Substitutions in a minibinder against glutathione peroxidase

The target is glutathione peroxidase from placental mammals (Eutheria).

Target sequence: VSLVVNVASQCGFTDQHYQALQQLQRDLGPHHFNVLAFPCNQFGQQEPDSNKEIESFARRTYSVSFPMFSKIAVTGTGAHPAFKYLTQTSGKEPTWNFWKYLVAPDGKVVGAWDPTVSVDEIKPQITALVRKLILQKREDL

Starting binder sequence: LRGVRNMRVLEFKENFPGFFTALAEVGGERIFFEYAESWPDQVTAFRVREEDGEDIKTRVELSEEDRRVVIEEFKRLIAEYRQ

Predicted structure:
Amino acid sequence: VSLVVNVASQCGFTDQHYQALQQLQRDLGPHHFNVLAFPCNQFGQQEPDSNKEIESFARRTYSVSFPMFSKIAVTGTGAHPAFKYLTQTSGKEPTWNFWKYLVAPDGKVVGAWDPTVSVDEIKPQITALVRKLILQKREDL
Amino acid sequence: LRGVRNMRVLEFKENFPGFFTALAEVGGERIFFEYAESWPDQVTAFRVREEDGEDIKTRVELSEEDRRVVIEEFKRLIAEYRQ
């Protein structure tokens, strides 16, 4: 189970999201779950720094332990294939920083939320999906 | 940050439903503001500085009074935008 997020260091949503995403990773990471963070500078030009500086900021300020990828485009003709898939499958294109896409183990997008929907509001649905996976694995043993 | 009561809005945009940004001149500086209607008591501000042809945004803290003034300006701008 993955929560895929386009991130930016200099956004009004940054502080709340990085704190909550790191807590989510700590709580669910042992249970086949990861936050997958993709820096993007397309919205408000709020992620201008190098990939190294972006990762350093996240690790130092928020103790981020989830995967951080190289900066990408998430919308338009040059969008990274992963975000083209997320947009096409969900019908919901990123419109700002901190869009969140919940991806099941089979690759289906089961939820997509704009930055005004908090991680805490999403967490119950994520937890339920992870619990379902745990139960399925126990039955397969 | 000085002069938010006399800010001059240069650009105002609804980036997605219920989320607005404004570029304004405040005390001779360019300030970028973000406001979401679902988070009505919050507004964030960034000083915009041009460096080597790029706009660099740096977070600026607003006093409680200045935050309240900027939020009221957003409410007025949003009402005008929707006419």
């Amino acid at each position: 189970v993955s929560l895929v997020v386009n991130v930016a260091s200099q956004c009004g949503f940054t502080d709340q999201h990085y704190q909550a995403l790191q807590q989510l990773q700590r709580d669910l990471g042992p249970h086949h779950f990861n936050v997958l963070a993709f820096p993007c500078n397309q919205f408000g030009q709020q992620e201008p720094d190098s990939n190294k500086e972006i990762e350093s900021f996240a690790r130092r300020t928020y103790s981020v332990s989830f995967p951080m990828f190289s900066k990408i485009a998430v919308t338009g003709t040059g969008a990274h294939p992963a975000f083209k898939y997320l947009t096409q499958t969900s019908g919901k294109e990123p419109t700002w920083n901190f869009w969140k896409y919940l991806v099941a183990p089979d690759g289906k997008v089961v939820g997509a939320w704009d930055p005004t929907v908090s991680v805490d509001e999403i967490k119950p649905q994520i937890t339920a999906l992870v619990r379902k996976l745990i139960l399925q694995k126990r039955e397969d043993l | 940050l000085r002069g938010v009561r006399n800010m001059r809005v240069l650009e105002f945009k609804e980036n997605f439903p219920g989320f607005f940004t404004a570029l304004a001149e405040v005390g001779g500086e360019r300030i970028f503001f973000e406001y979401a209607e679902s988070w009505p008591d919050q507004v964030t501000a960034f000083r915009v500085r041009e460096e080597d042809g790029e706009d660099i945004k740096t977070r600026v803290e607003l006093s409680e009074e200045d935050r309240r003034v900027v939020i009221e300006e957003f409410k007025r701008l949003i009402a005008e935008y929707r006419q």

All structures and binding effects described here are computed with a model rather than measured.

The starting design serves as the reference for F19L, which alters a residue on the binder's second strand that rests against target F13 and W96. In the model, F19L seems to diminish affinity sharply. The mutant cannot be placed reliably on the target, so its contacts are unknown. Leucine is still hydrophobic, but probably cannot match the fit of a flat ring against these aromatic side chains.

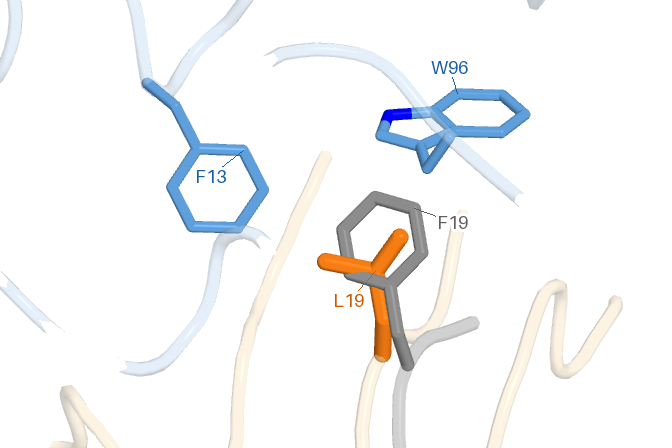
Binder substitution F19L near target F13 and W96, with the old side chain in gray, the new one in orange and target residues in blue. Here and below, any dashes link polar atoms that lie close in one sampled model; a bond that most other predictions lack is treated as absent in the text.

K13Y replaces a lysine on the binder's first strand that has no consistent contact with the target. Introducing K13Y greatly decreases predicted affinity and leaves the binding orientation uncertain. The contacts of the original lysine do not explain this loss.

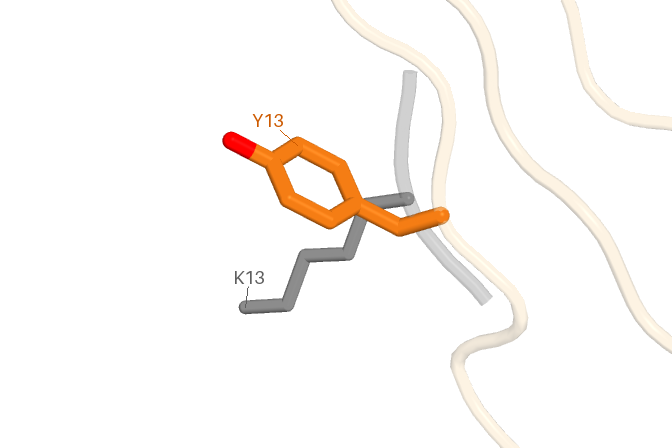
Binder substitution K13Y, with no target residue near enough to be drawn.

T21S removes a methyl group from a second-strand threonine that lies against target W96. Following T21S, the complex shows severely impaired predicted binding, with no well-defined arrangement. The methyl group may help cover the tryptophan ring, and the branched threonine may also support the strand better than serine does.

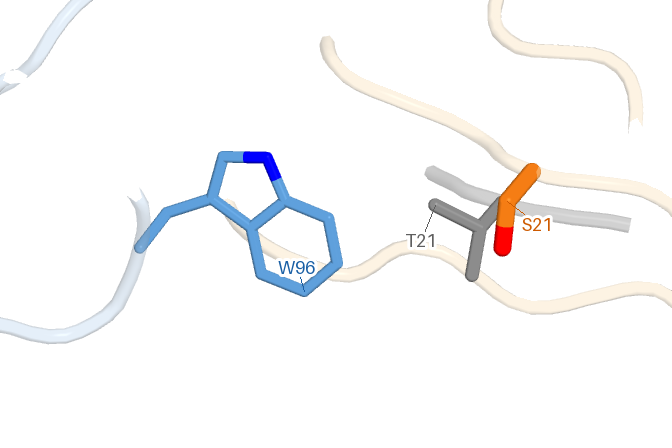
Binder substitution T21S beside target W96.

K57Y replaces a fifth-strand lysine that hydrogen bonds to the backbone of target G44. The substitution seems to diminish predicted affinity, and the model finds no dependable placement for the mutant. A rigid ring plausibly cannot present its hydroxyl where the flexible lysine reaches the target backbone.

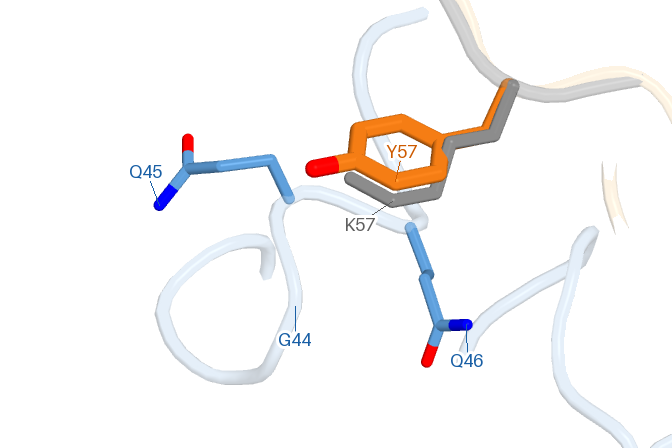
Binder substitution K57Y, overlaid on the reference pose, with target G44, Q45 and Q46.

P17E changes a binder loop proline that makes no persistent contact with the target. Introducing P17E increases predicted affinity, and this mutant becomes the reference. The glutamate makes no persistent contact either, so direct interactions do not account for the gain. One possibility is that removing the proline relaxes the loop between binder F16 and F19, both of which touch the target.

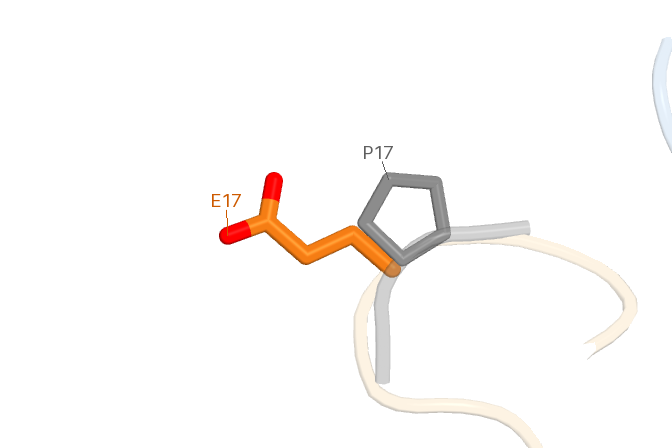
Binder substitution P17E, with no target residue within drawing distance.

F46H alters a fourth-strand phenylalanine that sits against target Q10 and C11. Following F46H, the modelled complex shows greatly impaired binding, and its geometry is uncertain. Histidine keeps a flat ring but is smaller and more polar, which suggests that this target loop is better covered by a broad nonpolar surface.

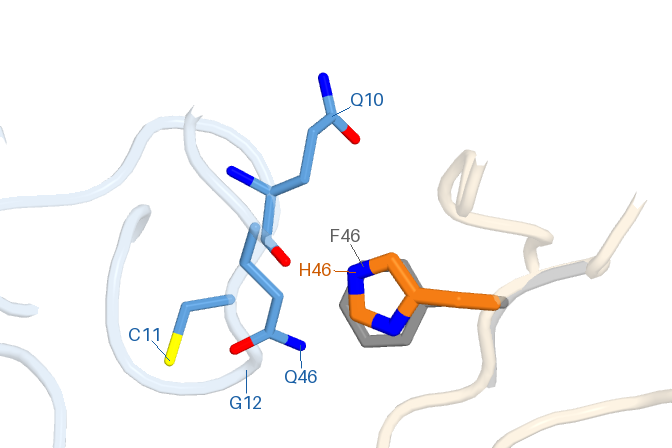
Binder substitution F46H, overlaid on the reference pose, with target Q10, C11, G12 and Q46.

K57Y is next made in the reference carrying P17E, again replacing the lysine that bonds to the backbone of target G44. Here it seems to diminish predicted affinity strongly, and again no reliable complex emerges. The loss in both backgrounds supports the inference that tyrosine cannot stand in for the reach or charge of lysine.

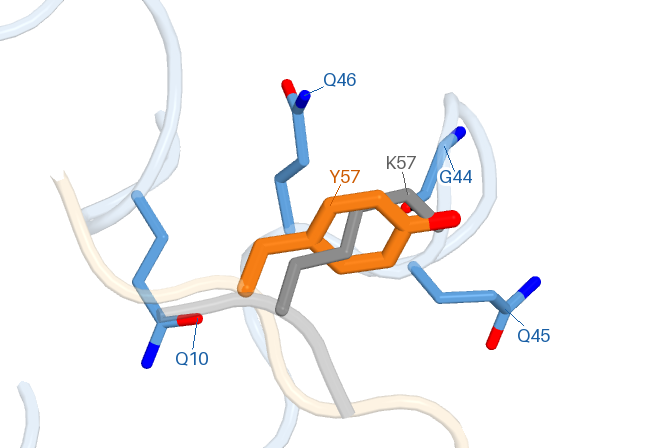
Binder substitution K57Y with target Q10, G44, Q45 and Q46.

F16I replaces a first-strand phenylalanine nestled among target T95, W96, D114, P115 and T116. Introducing F16I decreases predicted affinity. Isoleucine still meets target W96, D114 and P115 but no longer reaches T95 or T116. Elsewhere, binder W39 loses its packing against target T116, while the backbone of binder D55 gains a hydrogen bond to target Q45. The smaller side chain probably fills the space between the two target loops less completely.

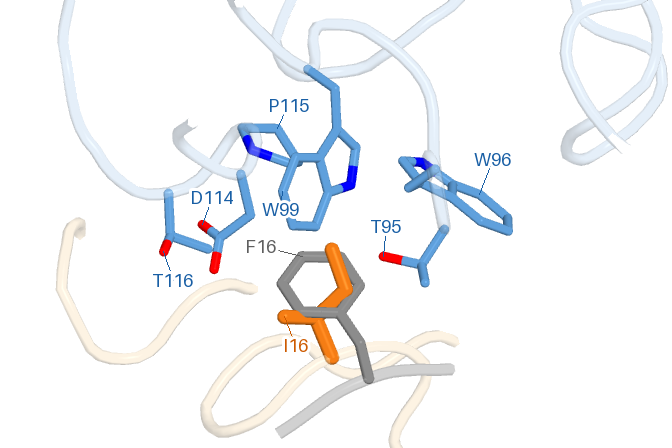
Binder substitution F16I among target T95, W96, W99, D114, P115 and T116.

R59V changes a fifth-strand arginine that only grazes target Q10. Following R59V, the complex shows severely impaired predicted binding and has no trustworthy structure. So light a contact does not explain the size of the effect, although the arginine might contribute through its charge or through interactions within the binder.

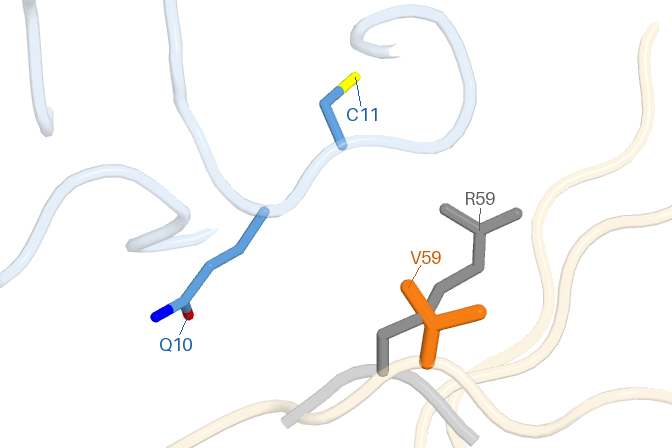
Binder substitution R59V near target Q10 and C11.

E34M replaces a third-strand glutamate that hydrogen bonds to target Q46 and to the backbone of target G12. In the model, E34M seems to diminish affinity greatly, and the binder's position becomes ill-defined. Methionine is similar in length but lacks the carboxylate, so it would likely leave these polar target groups without a partner.

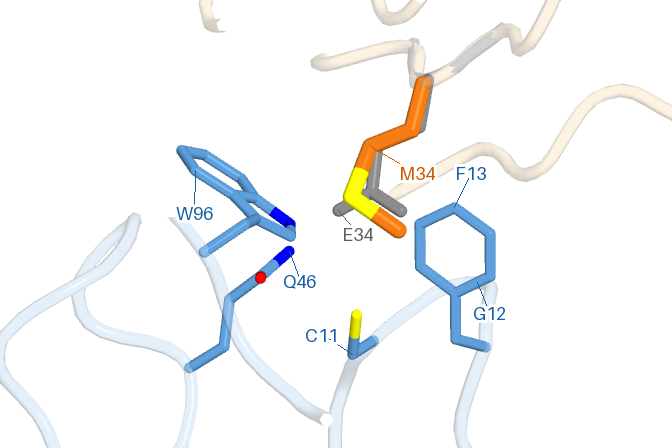
Binder substitution E34M, overlaid on the reference pose, with target C11, G12, F13, Q46 and W96.

S38K lengthens a binder loop residue that makes only marginal contact with target T116. Introducing S38K increases predicted affinity, and the reference now carries both P17E and S38K. The lysine hydrogen bonds to the backbone of target T116 and forms a salt bridge with E121 on a target helix. Its length and positive charge probably underlie the gain, though other contacts also shift. Binder I56 now rests on target P48, and the backbone of binder K57 bonds to target Q10. Binder W39 gives up its packing against target Q16 and its hydrogen bond to the target T116 backbone.

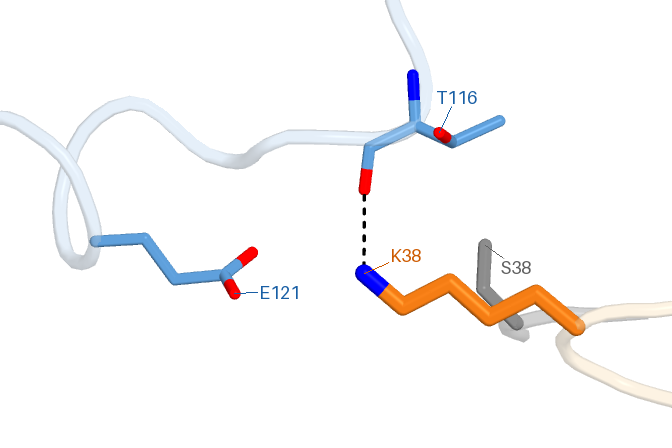
Binder substitution S38K with target T116 and E121.

F19Y adds a hydroxyl to the binder ring that lies against target F13 and W96. Following F19Y, the complex shows greatly impaired predicted binding. The tyrosine nevertheless keeps this packing and adds a hydrogen bond to target W96, so the contacts alone do not explain the loss. The hydroxyl may be costly to bury or may crowd the site. Together with F19L, the result suggests a close fit to phenylalanine.

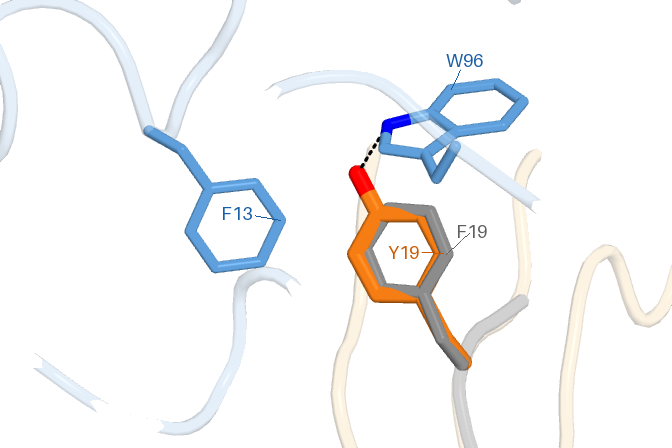
Binder substitution F19Y with target F13 and W96.

F16Q puts a polar amide in place of the binder ring that contacts target T95, W96, D114, P115 and T116. F16Q seems to diminish predicted affinity sharply. Glutamine hydrogen bonds to target T95 and D114 and lies against D114 and P115, but no longer touches W96 or T116. The backbone bond from binder K57 to target Q10 also disappears. The new polar contacts apparently do not compensate for the lost nonpolar packing.

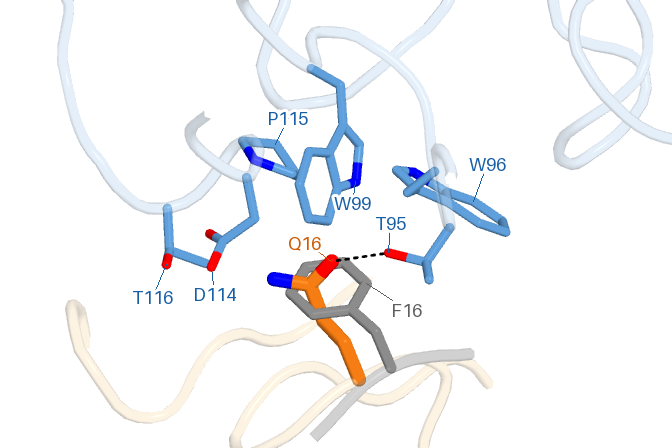
Binder substitution F16Q among target T95, W96, W99, D114, P115 and T116.

F16D replaces the same ring, which spans the target loops bearing W96 and P115, with a short acidic side chain. Introducing F16D greatly decreases predicted affinity. Aspartate hydrogen bonds to target T95 but presses against the negatively charged target D114, and it loses target W96, P115 and T116. Binder F19 picks up contact with target T116, while binder K57 loses its backbone bond to target Q10. Charge repulsion likely compounds the loss of packing, and the series at this position points to a preference for a large hydrophobic group.

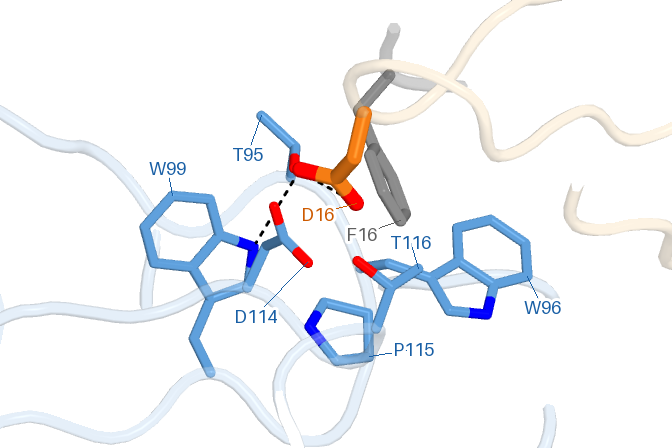
Binder substitution F16D among target T95, W96, W99, D114, P115 and T116.

I56V trims one carbon from a fifth-strand isoleucine that rests on target P48. Following I56V, the complex shows essentially unchanged predicted binding, and the reference keeps isoleucine. Valine loses target P48 and only brushes target Q10, while binder F46 gains contact with target G12. The proline contact may contribute little, or the added packing may offset its loss.

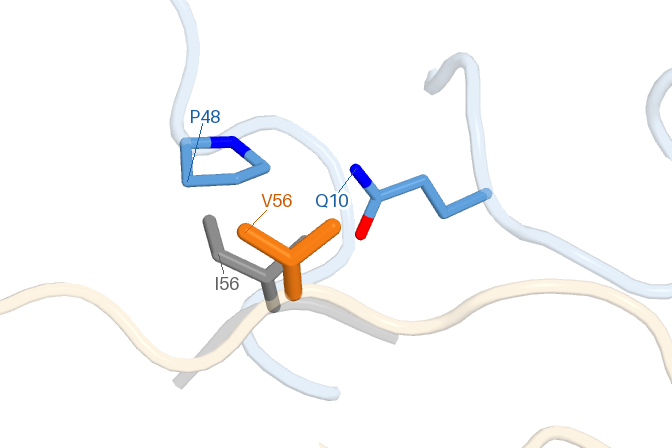
Binder substitution I56V with target Q10 and P48.

E34D shortens the binder glutamate that bonds to target Q46 and the target G12 backbone, while preserving its charge. In the model, E34D seems to diminish affinity severely, and no bound arrangement is well supported. Since neither methionine nor aspartate can replace it, glutamate probably supplies both the carboxylate and the reach that these hydrogen bonds require.

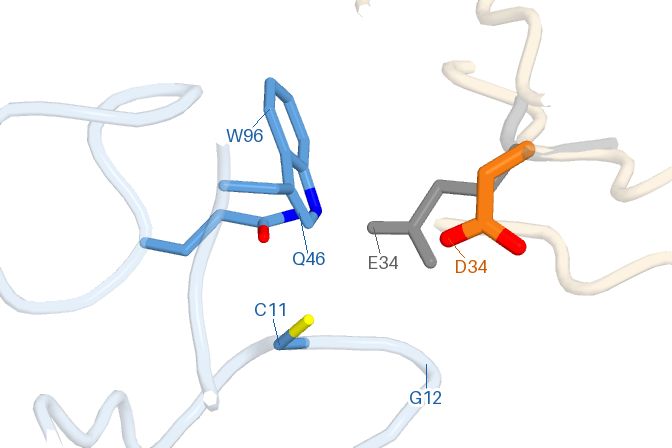
Binder substitution E34D with target C11, G12, Q46 and W96.

W39Y replaces a binder loop tryptophan that, in the current reference, lies against target F13 and T116. Introducing W39Y increases predicted affinity, and the substitution joins P17E and S38K in the reference. Tyrosine loses target F13 but stays against target T116 and hydrogen bonds to its backbone. Neighbouring binder K38 now also packs against that threonine, while the backbone bond from binder K57 to target Q10 is lost. The smaller ring plausibly lets both loop residues settle more closely around target T116.

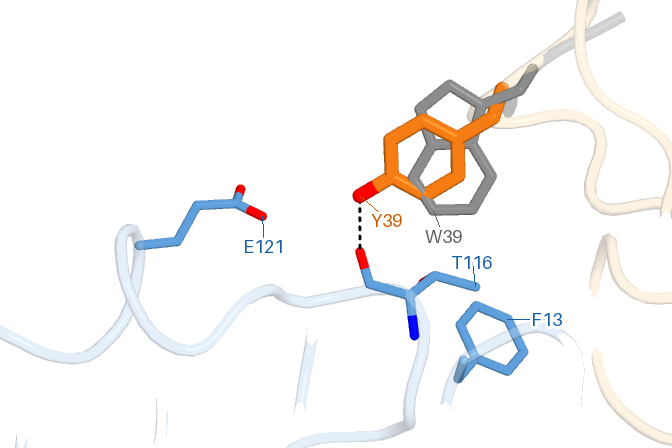
Binder substitution W39Y with target F13, T116 and E121.

K38T replaces the binder lysine that lies along target T116, bonds to its backbone and pairs with target E121. Following K38T, the modelled complex shows greatly impaired binding. Threonine retains only a glancing contact with target T116, much like the original serine. Both short, neutral residues fare worse than lysine, consistent with a need for length and positive charge.

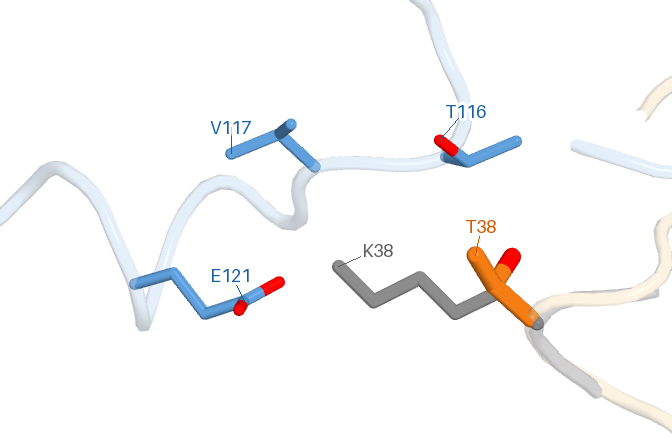
Binder substitution K38T with target T116, V117 and E121.

Y39E replaces the binder tyrosine that rests on target T116 and bonds to its backbone. Y39E seems to diminish predicted affinity sharply. Glutamate loses these interactions and merely skims target Q16. The missing aromatic surface, which tryptophan and tyrosine both provide, is a likely cause, and a negative charge in the vicinity of target E121 may add to the penalty.

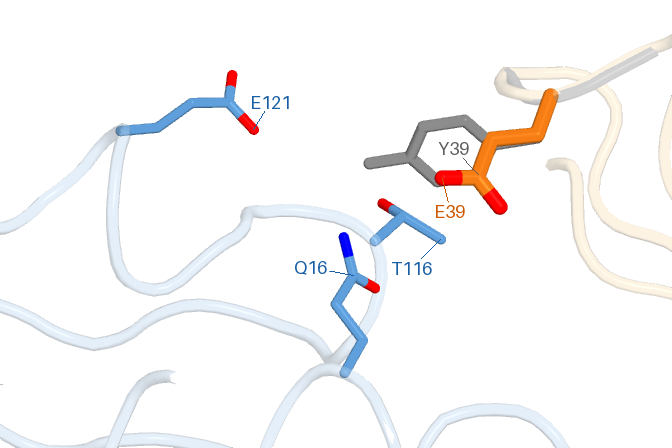
Binder substitution Y39E with target Q16, T116 and E121.

The best design overall carries P17E, S38K and W39Y. It is predicted to bind far better than the starting design, and its interface is modelled with confidence.

Final binder sequence: LRGVRNMRVLEFKENFEGFFTALAEVGGERIFFEYAEKYPDQVTAFRVREEDGEDIKTRVELSEEDRRVVIEEFKRLIAEYRQ

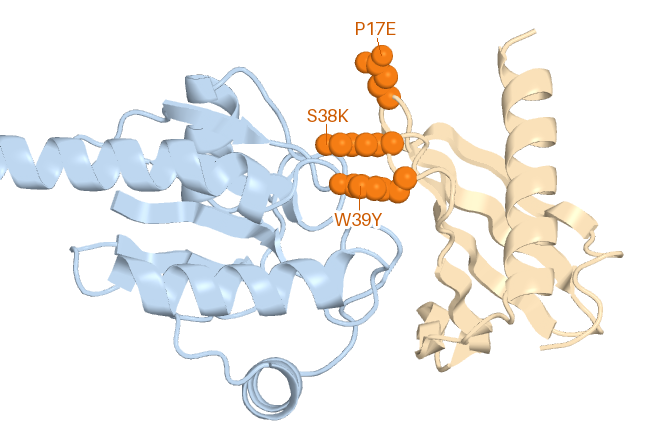
The whole final complex, with the target in pale blue, the binder in pale orange and the side chains that differ from the start as orange spheres.

The predictions favor a binder that surrounds target W96 with a largely hydrophobic strand surface, formed here by binder N15, F16, F19, T21 and F32. Phenylalanine is preferred at binder positions 16 and 19, and threonine over serine at 21. Along the target loop from Q10 to G12, they favor phenylalanine at binder position 46 and a full-length glutamate at 34, which also bonds to target Q46. Lysine at binder position 57 suits the target G44 backbone better than tyrosine, whereas position 56 accepts isoleucine or valine. Binder N15, F32 and T44, which rests on target G12, are not varied, so their preferences remain open.

Around target T116 and E121, the predictions favor a long, positively charged residue at binder position 38 and an aromatic hydrogen bond donor at 39, with tyrosine ahead of tryptophan. They also prefer glutamate to proline at binder position 17, and favor keeping binder K13 and R59, although these positions have little or no contact with the target. They disfavor shrinking the tested phenylalanines or making them more polar, even when a hydrogen bond is gained, as well as shortening the charged residues at binder positions 34 and 38 or placing acidic side chains at 16 and 39.